# Side-chain edits in a minibinder against a Bradymonadaceae ferredoxin

The site on this ferredoxin from Bradymonadaceae posed a problem of mixed chemistry. Its helices and loops placed aspartates and glutamates beside valine, alanine and leucine, so a binder had to cover nonpolar surface while accommodating charged groups that are costly to remove from water.

Target sequence: MTSIDDSCSTIAENHCANCYSCAATVDGVTGAELCDVPSADGASENGCVDFLTEQCEREARTMQDPFGDLDQCEAALDDETCDGLVEREALDRPSAPERCERFL

Starting minibinder, 94 residues: MAKEIDEREFFKILLEIKRKYPEEYREVIRFFREVYFSGDVDGPYGPEFRRYVRKFREMAIDFYRENNGEDPEEIEILADIIVEKLIKVLKKQQ

This is the structural model for those sequences.
């Protein structure tokens, strides 16, 4: 059985990996900016993961049954592209896909 | 003369403008998304619409002047393409 902590770690790892790999290919943007992580925490991908995992856990623990929503978020992150991240950042939209917005 | 810009290049240009003029850029995006397209401002040629279009247009001109150099007429054409695309993209997301 997957725990909230395991699910939150997985989606945070996936989102941060997407942001930091995208930032390596796009001039003038950082992984922290693409993932909406404070610059102090986003100095590294690991800091991004730690920050977003804690954020996800705080939200998920308030929910009566978060696992369906966590599964939908994970699926959306599997489809994430660098072009999508850049577009959302350029247009001042939340960094995470809609299914992830309450967690990330 | 092509009036289309590559989608990936377009968003990269927006990011560069945002980085150079973060407060003015954010104000423009907020105006179009939250005020103009939300329905309380009906005329695309009213004074507030024109003011924010001009504000963004000048940022786009500055971008092209720094990156494409020398022909002011070409710079203004390129800036107008970026302005038109931004408005179209933001309108589509309503």
């Amino acid at each position: 059985m997957t725990s909230i902590d395991d699910s939150c770690s997985t989606i945070a790892e996936n989102h941060c990996a997407n942001c930091y790999s995208c930032a390596a290919t796009v001039d003038g943007v950082t992984g922290a900016e693409l993932c909406d992580v404070p610059s102090a925490d986003g100095a590294s991908e690991n800091g991004c993961v730690d920050f977003l995992t804690e954020q996800c856990e705080r939200e998920a623990r308030t929910m009566q049954d978060p696992f369906g929503d966590l599964d939908q978020c994970e699926a959306a992150l599997d489809d994430e592209t660098c072009d999508g991240l850049v577009e959302r950042e350029a247009l001042d939209r939340p960094s995470a896909p809609e299914r992830c917005e309450r967690f990330l | 003369m092509a009036k289309e810009i590559d989608e990936r290049e377009f968003f990269k240009i927006l990011l560069e403008i945002k980085r150079k003029y973060p407060e003015e850029y954010r104000e423009v995006i907020r105006f179009f998304r939250e005020v103009y397209f939300s329905g309380d401002v009906d005329g695309p040629y009213g004074p507030e619409f024109r003011r924010y279009v001009r504000k963004f247009r000048e940022m786009a001109i500055d971008f092209y002047r720094e990156n494409n150099g020398e022909d002011p007429e070409e710079i203004e054409i390129l800036a107008d393409i970026i302005v038109e695309k931004l408005i179209k993209v933001l309108k589509k997301q309503q």

All structures were predicted, and each effect came from comparing modelled interfaces, with nothing measured experimentally. Every candidate was made from the best design so far, the incumbent, and compared with it. Residues belong to the binder unless identified as the target's.

## 1. Q93W

Q93, on helix 4, only grazed target E87, L91 and R93. Tryptophan in its place was computed to be unfavorable and was dropped. W93 lay against these residues and hydrogen-bonded to target E87, while K12 reached target V26 and R33 bonded to the backbone of target D92. The added contacts did not explain the result.

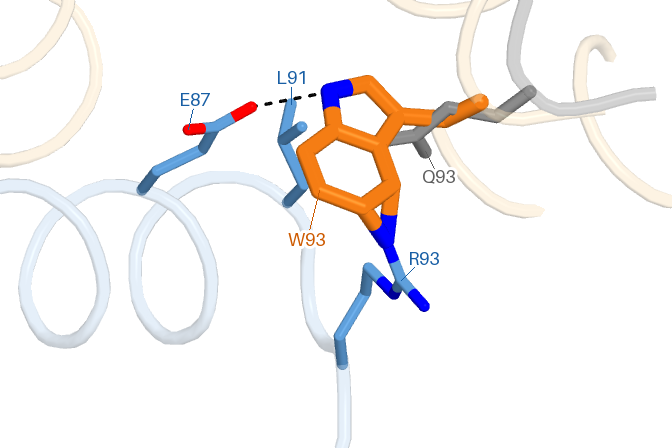
Q93W is shown with the old side chain in gray, the new one in orange, and target E87, L91 and R93 in blue. Only one of the repeated predictions is pictured each time, with dashes for its possible hydrogen bonds; only those that persist from model to model count as bonds in the text.

## 2. F11H

F11, on helix 1, rested on target E87, A90 and L91. The change to histidine was computed to be neutral, leaving the incumbent in place. H11 retained target E87 and A90 but not L91, and L15 lost target V86. A flat ring, even a smaller and more polar one, apparently covered enough of this helical surface.

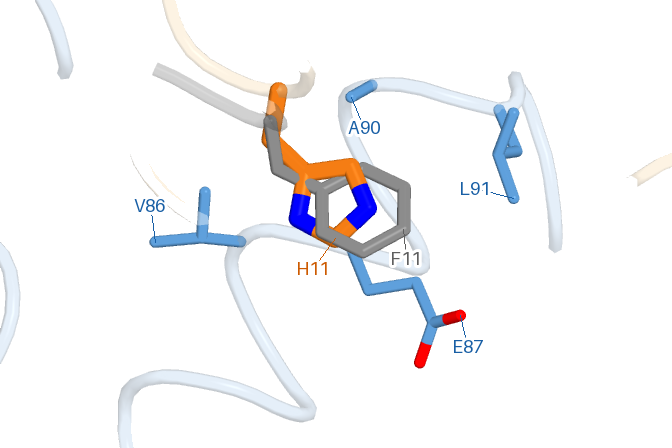
F11H is shown beside target V86, E87, A90 and L91.

## 3. Y25R

Y25, on helix 2, lay against target A90 and hydrogen-bonded to its backbone. Arginine was computed to make little difference and was not adopted. R25 kept the hydrogen bond and formed a salt bridge with target D92; I29 gained target L91, while L15 lost target V86. The new interactions may have offset the lost packing.

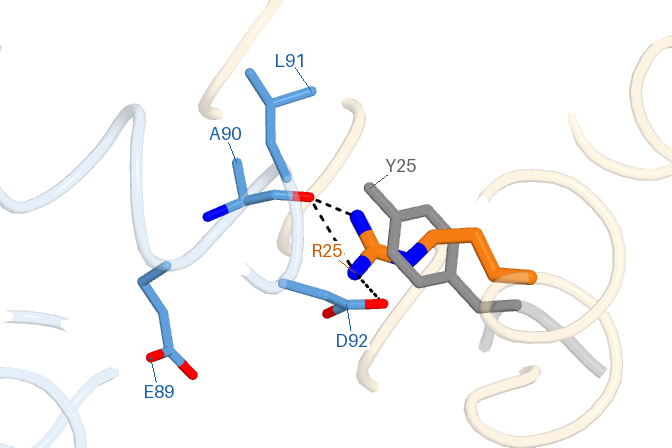
Y25R appears with target E89, A90, L91 and D92.

## 4. Y25N

The same tyrosine, with its packing and backbone bond at target A90, became asparagine. This candidate was computed to be unfavorable, so Y25 stayed. N25 made only glancing contact with target D92. Asparagine was probably too short to supply the backbone hydrogen bond that tyrosine and arginine shared.

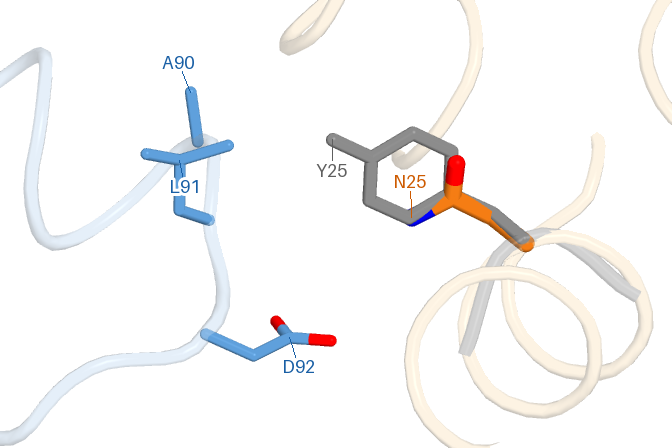
Y25N is drawn near target A90, L91 and D92.

## 5. K18Y/R33Y

K18, on helix 1, formed salt bridges with target E89 and D92 and bonded to the backbone of the former. R33, on helix 2, bonded to the backbone of target L91, near the like charge of target R93. The paired tyrosines were computed to be unfavorable and were discarded. Y18 hydrogen-bonded to target D92, Y33 leaned on target R93, and L15 lost target V86. Losing the salt bridges and backbone bonds plausibly outweighed any relief of repulsion, although neither edit was isolated.

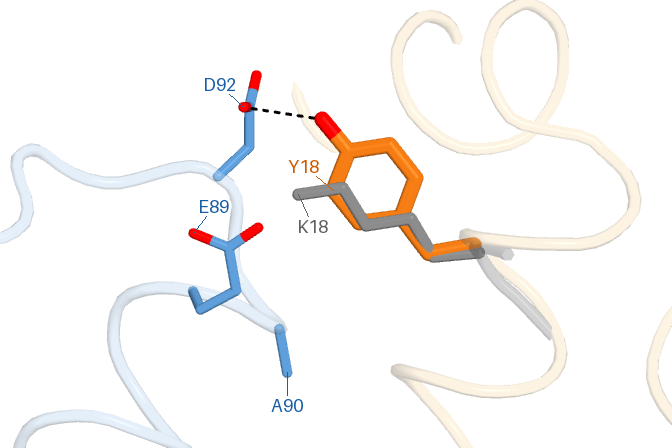
K18Y is shown with target E89, A90 and D92.

## 6. R8A/L90V

R8, on helix 1, formed a salt bridge with target D83, and L90, on helix 4, skimmed target L91. Shortening both was computed to be neutral, and the incumbent stood. A8 and V90 had only marginal contact with those partners, while R33 gained a bond to the backbone of target D92. The salt bridge seemed dispensable, unless the other changes masked its loss.

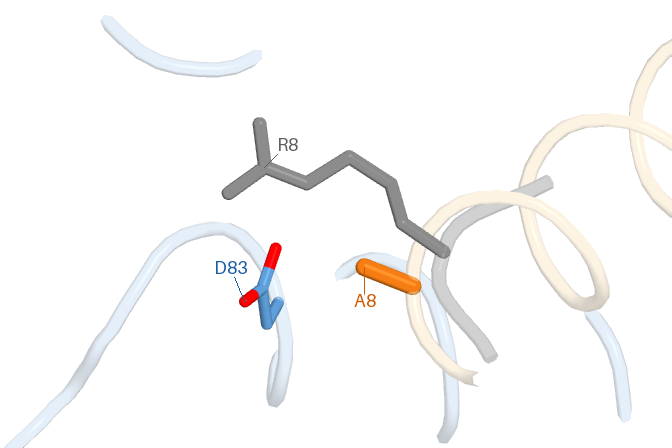
R8A is drawn opposite target D83.

## 7. R8K

R8, the partner of target D83, was next exchanged for lysine. No appreciable change was computed, and arginine remained. K8 lay against target D83 and preserved the salt bridge, as expected of another long, positively charged side chain.

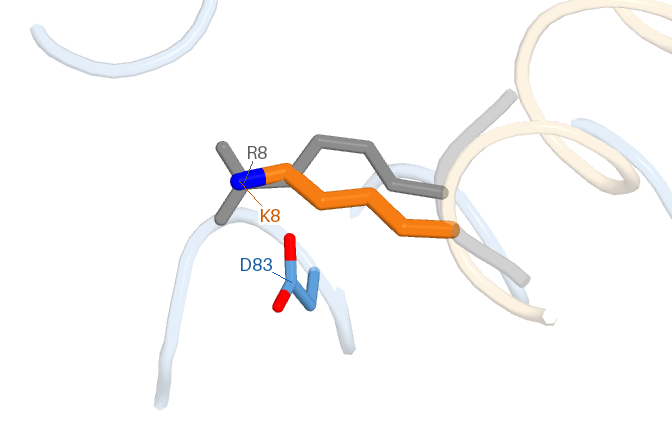
R8K appears beside target D83.

## 8. R19S/Q93E

R19, on helix 1, bonded to the backbone of target G28 and formed a salt bridge with target E33; Q93 lightly brushed target E87, L91 and R93. Together the edits were computed to be favorable, and this candidate became the incumbent. S19 scarcely reached target G28, whereas E93 formed a salt bridge with target R93. K12 gained target V26, L15 gained target V29, and E16 approached the like-charged target D27. The new charge pair may have helped, as may a closer fit of helix 1 to the target loop, but the contributions could not be separated.

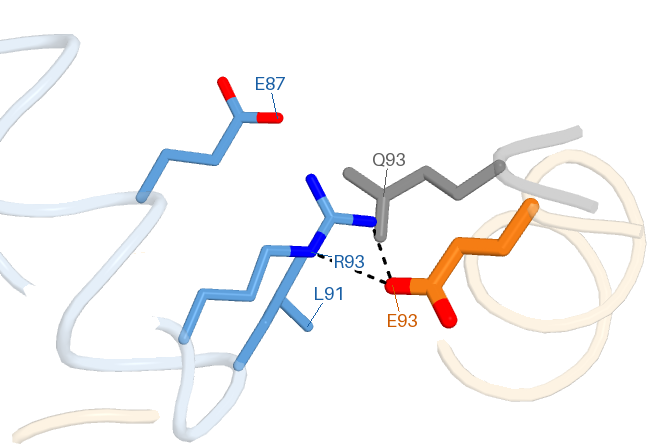
Q93E is shown with target E87, L91 and R93.

## 9. L90E

L90, at the edge of contact with target L91, became glutamate. The edit was computed to be unfavorable and was rejected. E90 only skirted target L91 and R93, forming no salt bridge. The contacts explained little, though an unpaired charge may have been costly where nonpolar leucine and valine were tolerated.

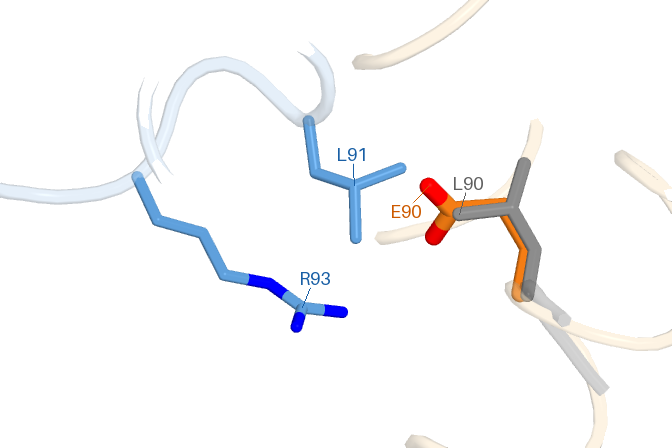
L90E is drawn near target L91 and R93.

## 10. L15K/K18N

On helix 1, L15 sat against target V29, V86, E89 and A90, while K18 paired with target E89 and D92. Replacing both was computed to be strongly unfavorable, and the incumbent was kept. The binder could not be placed reliably on the target, so no new contacts could be assigned. Adding charge at a largely nonpolar patch while removing the neighboring salt bridges was a possible cause.

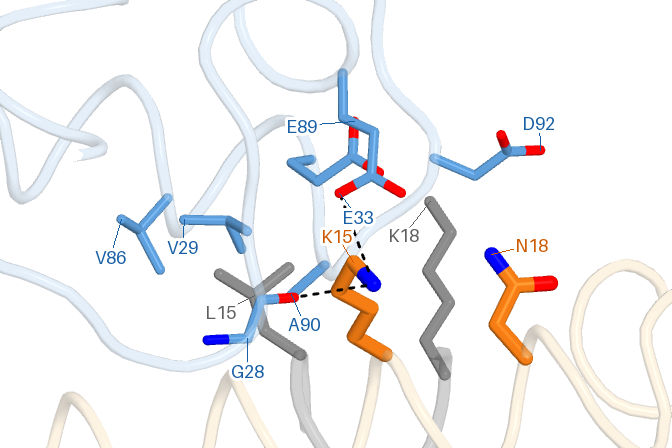
L15K/K18N is shown with target G28, V29, E33, V86, E89, A90 and D92.

## 11. F11K

Lysine replaced the F11 ring that covered target E87, A90 and L91. This candidate was computed to be highly unfavorable and went no further. K11 touched target V86 and formed a salt bridge with target E87, but left target A90 and L91. K12 and L15 also lost their contacts with the target loop. An ion pair apparently could not replace a ring's coverage of nonpolar surface.

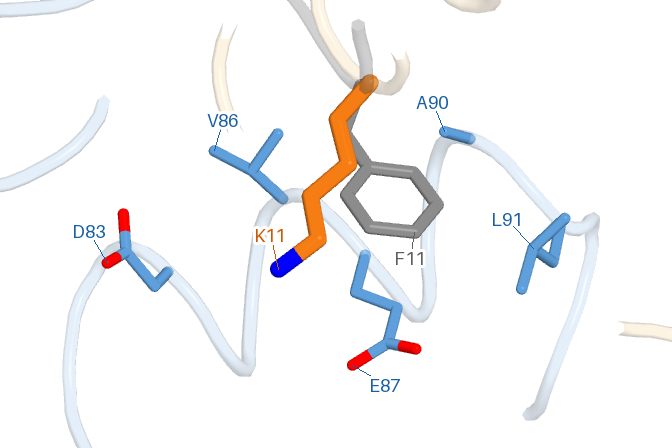
F11K appears with target D83, V86, E87, A90 and L91.

## 12. L15V

L15, in contact with target V29, V86, E89 and A90, was shortened to valine. The edit was computed to be favorable and entered the incumbent. V15 kept all these partners except target V86. The contacts alone did not account for the gain, but a compact nonpolar group may have fitted more easily between the target's loop and helix.

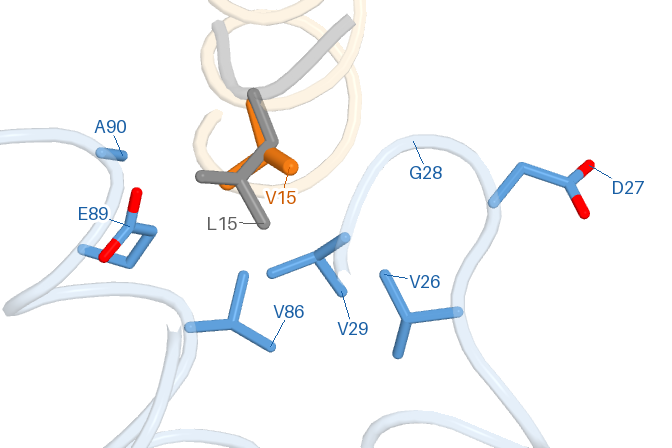
L15V is drawn with target V26 through V29, V86, E89 and A90.

## 13. F11Y

F11, still resting on target E87, A90 and L91, received a hydroxyl group. The effect was computed to be neutral, so phenylalanine was retained. Y11 touched the same residues. With the histidine and lysine results, this suggested that an aromatic ring mattered more than its exact identity.

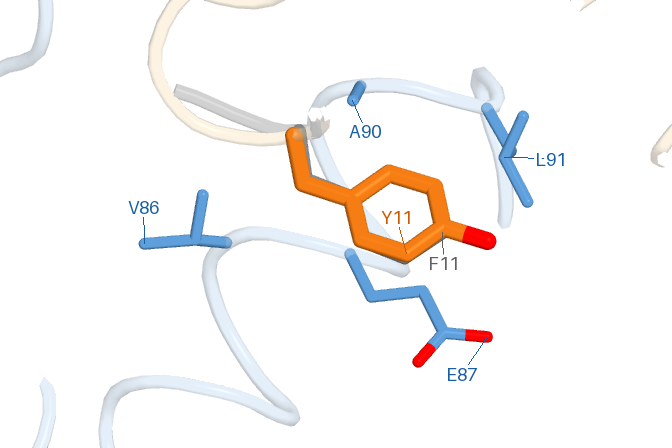
F11Y is shown beside target V86, E87, A90 and L91.

## 14. V15A/E58N

V15 touched target V29, E89 and A90, whereas E58, on helix 3, had no persistent target contact. The combination was computed to be about level with the incumbent and was not carried forward. A15 only grazed the patch, and N58 stayed clear. K18, however, settled against target E89, and S19 hydrogen-bonded to target E33 and the backbone of target G28. These neighbors may have compensated for the reduced packing.

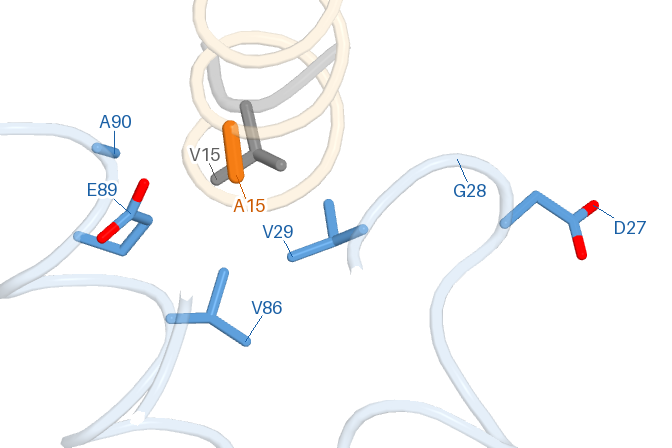
V15A appears with target D27, G28, V29, V86, E89 and A90.

## 15. E16R

E16, on helix 1, lay against target D27, bringing negative charges together. Reversing its charge was computed to be favorable, giving a new incumbent. R16 lay along target V26 and D27 and bonded to the latter's backbone. V15 gained target V86, K18 pressed against target E89, and S19 bonded to the backbone of target G28. R16 formed no salt bridge, so the gain more likely reflected relieved repulsion and a better fit to the loop.

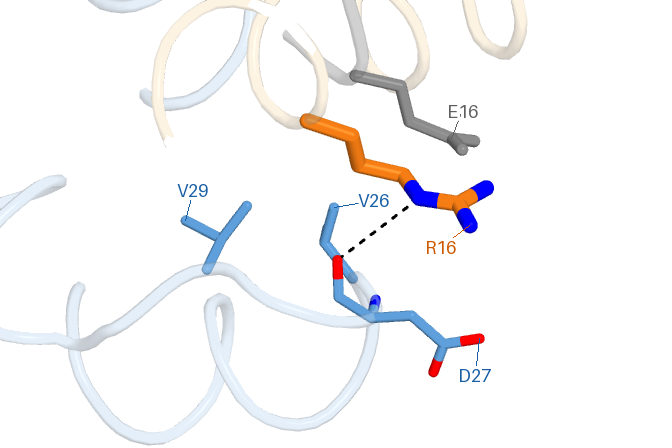
E16R is drawn with target V26, D27 and V29.

## 16. I82L

I82, on helix 4, made no lasting contact with the target. Its isomer leucine was computed to be neutral, and the incumbent was unchanged. L82 also stayed out of the interface, which probably explained the indifference.

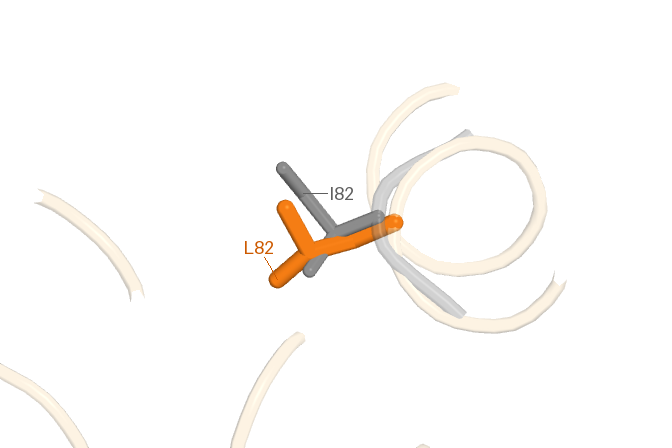
I82L is shown with no target residue near enough to draw.

## 17. V15K

V15, now seated against target V29, V86, E89 and A90, became lysine. This edit was computed to be strongly unfavorable, and valine stayed. K15 formed salt bridges with target E33 and E89 and still touched target V29, but lost target V86 and A90. R16 lost target V26 and its backbone bond, and K18 lost its packing against target E89. The long, charged side chain appeared to disrupt a patch suited to compact nonpolar groups.

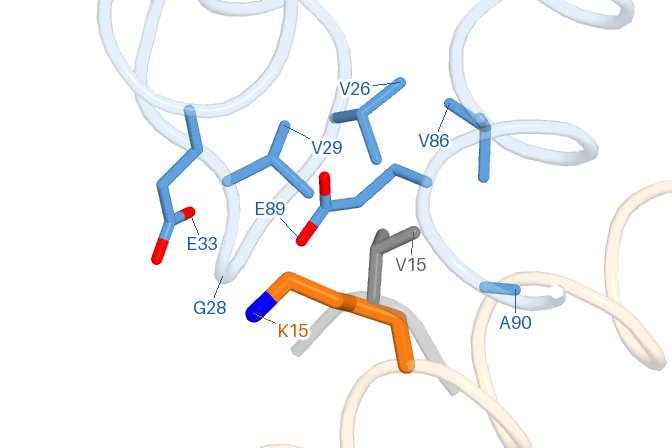
V15K appears with target V26, G28, V29, E33, V86, E89 and A90.

## 18. F11L/K18L

F11 covered target E87, A90 and L91, and K18 held target E89 and D92. Leucine at both positions was computed to be highly unfavorable and was not kept. L11 touched only target E87, and L18 only target E89, without salt bridges or the backbone bond. V15 lost target V86 and E89, and R16 lost target V26. Hydrophobicity alone seemed a poor substitute for ring shape and charge, though the loss could not be assigned to either edit.

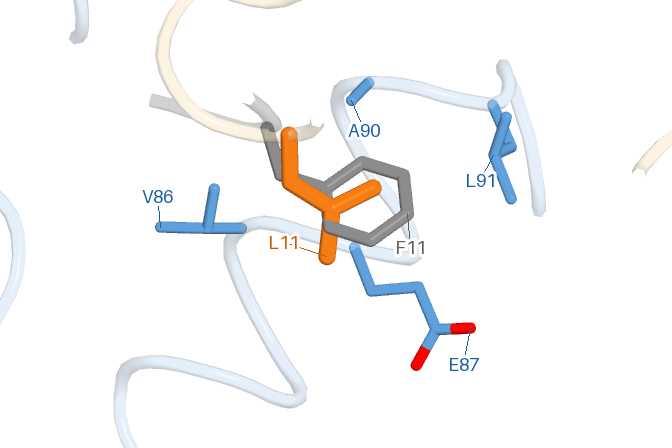
F11L is shown with target V86, E87, A90 and L91.

## The resulting design

The best design was candidate 15, which carried L15V/E16R/R19S/Q93E. It was computed to be far more favorable than the start, and its interface was predicted with confidence.

Final sequence: MAKEIDEREFFKILVRIKSKYPEEYREVIRFFREVYFSGDVDGPYGPEFRRYVRKFREMAIDFYRENNGEDPEEIEILADIIVEKLIKVLKKEQ

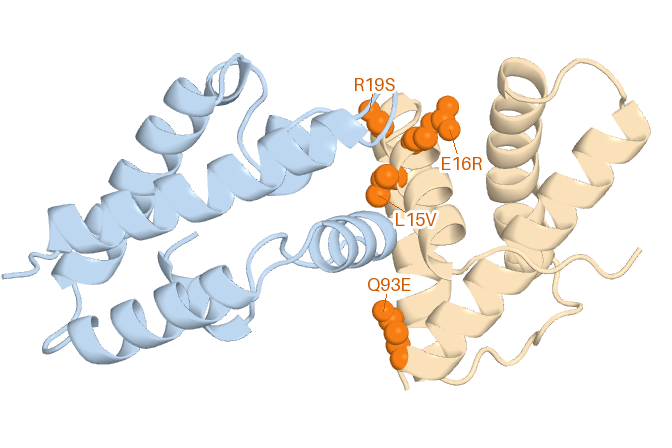
The whole final complex is shown with the target in pale blue, the binder in pale orange, and side chains that differ from the start as orange spheres.

## What the predictions favored

Helix 1 carried most of the modelled interface. The predictions favored an aromatic ring at binder position 11, over target E87, A90 and L91, and a compact nonpolar residue at 15, between target V29 and the helix bearing target A90. Arginine was preferred to glutamate at 16, beside target D27. Lysine at 18 paired with target E89 and D92; every candidate lacking it fared worse, although each carried another edit.

At the periphery, position 25 appeared to need a hydrogen-bond donor long enough to reach the backbone of target A90. Serine at 19 and glutamate at 93, the latter facing target R93, were favored as a pair, while position 8 was tolerant.

The predictions argued against lysine at 11 or 15, asparagine at 25, glutamate at 90 and tryptophan at 93. Despite the site's acidity, new salt bridges did not make up for disturbed packing around target A90. The favored arrangement kept that nonpolar center covered and placed complementary charges around it.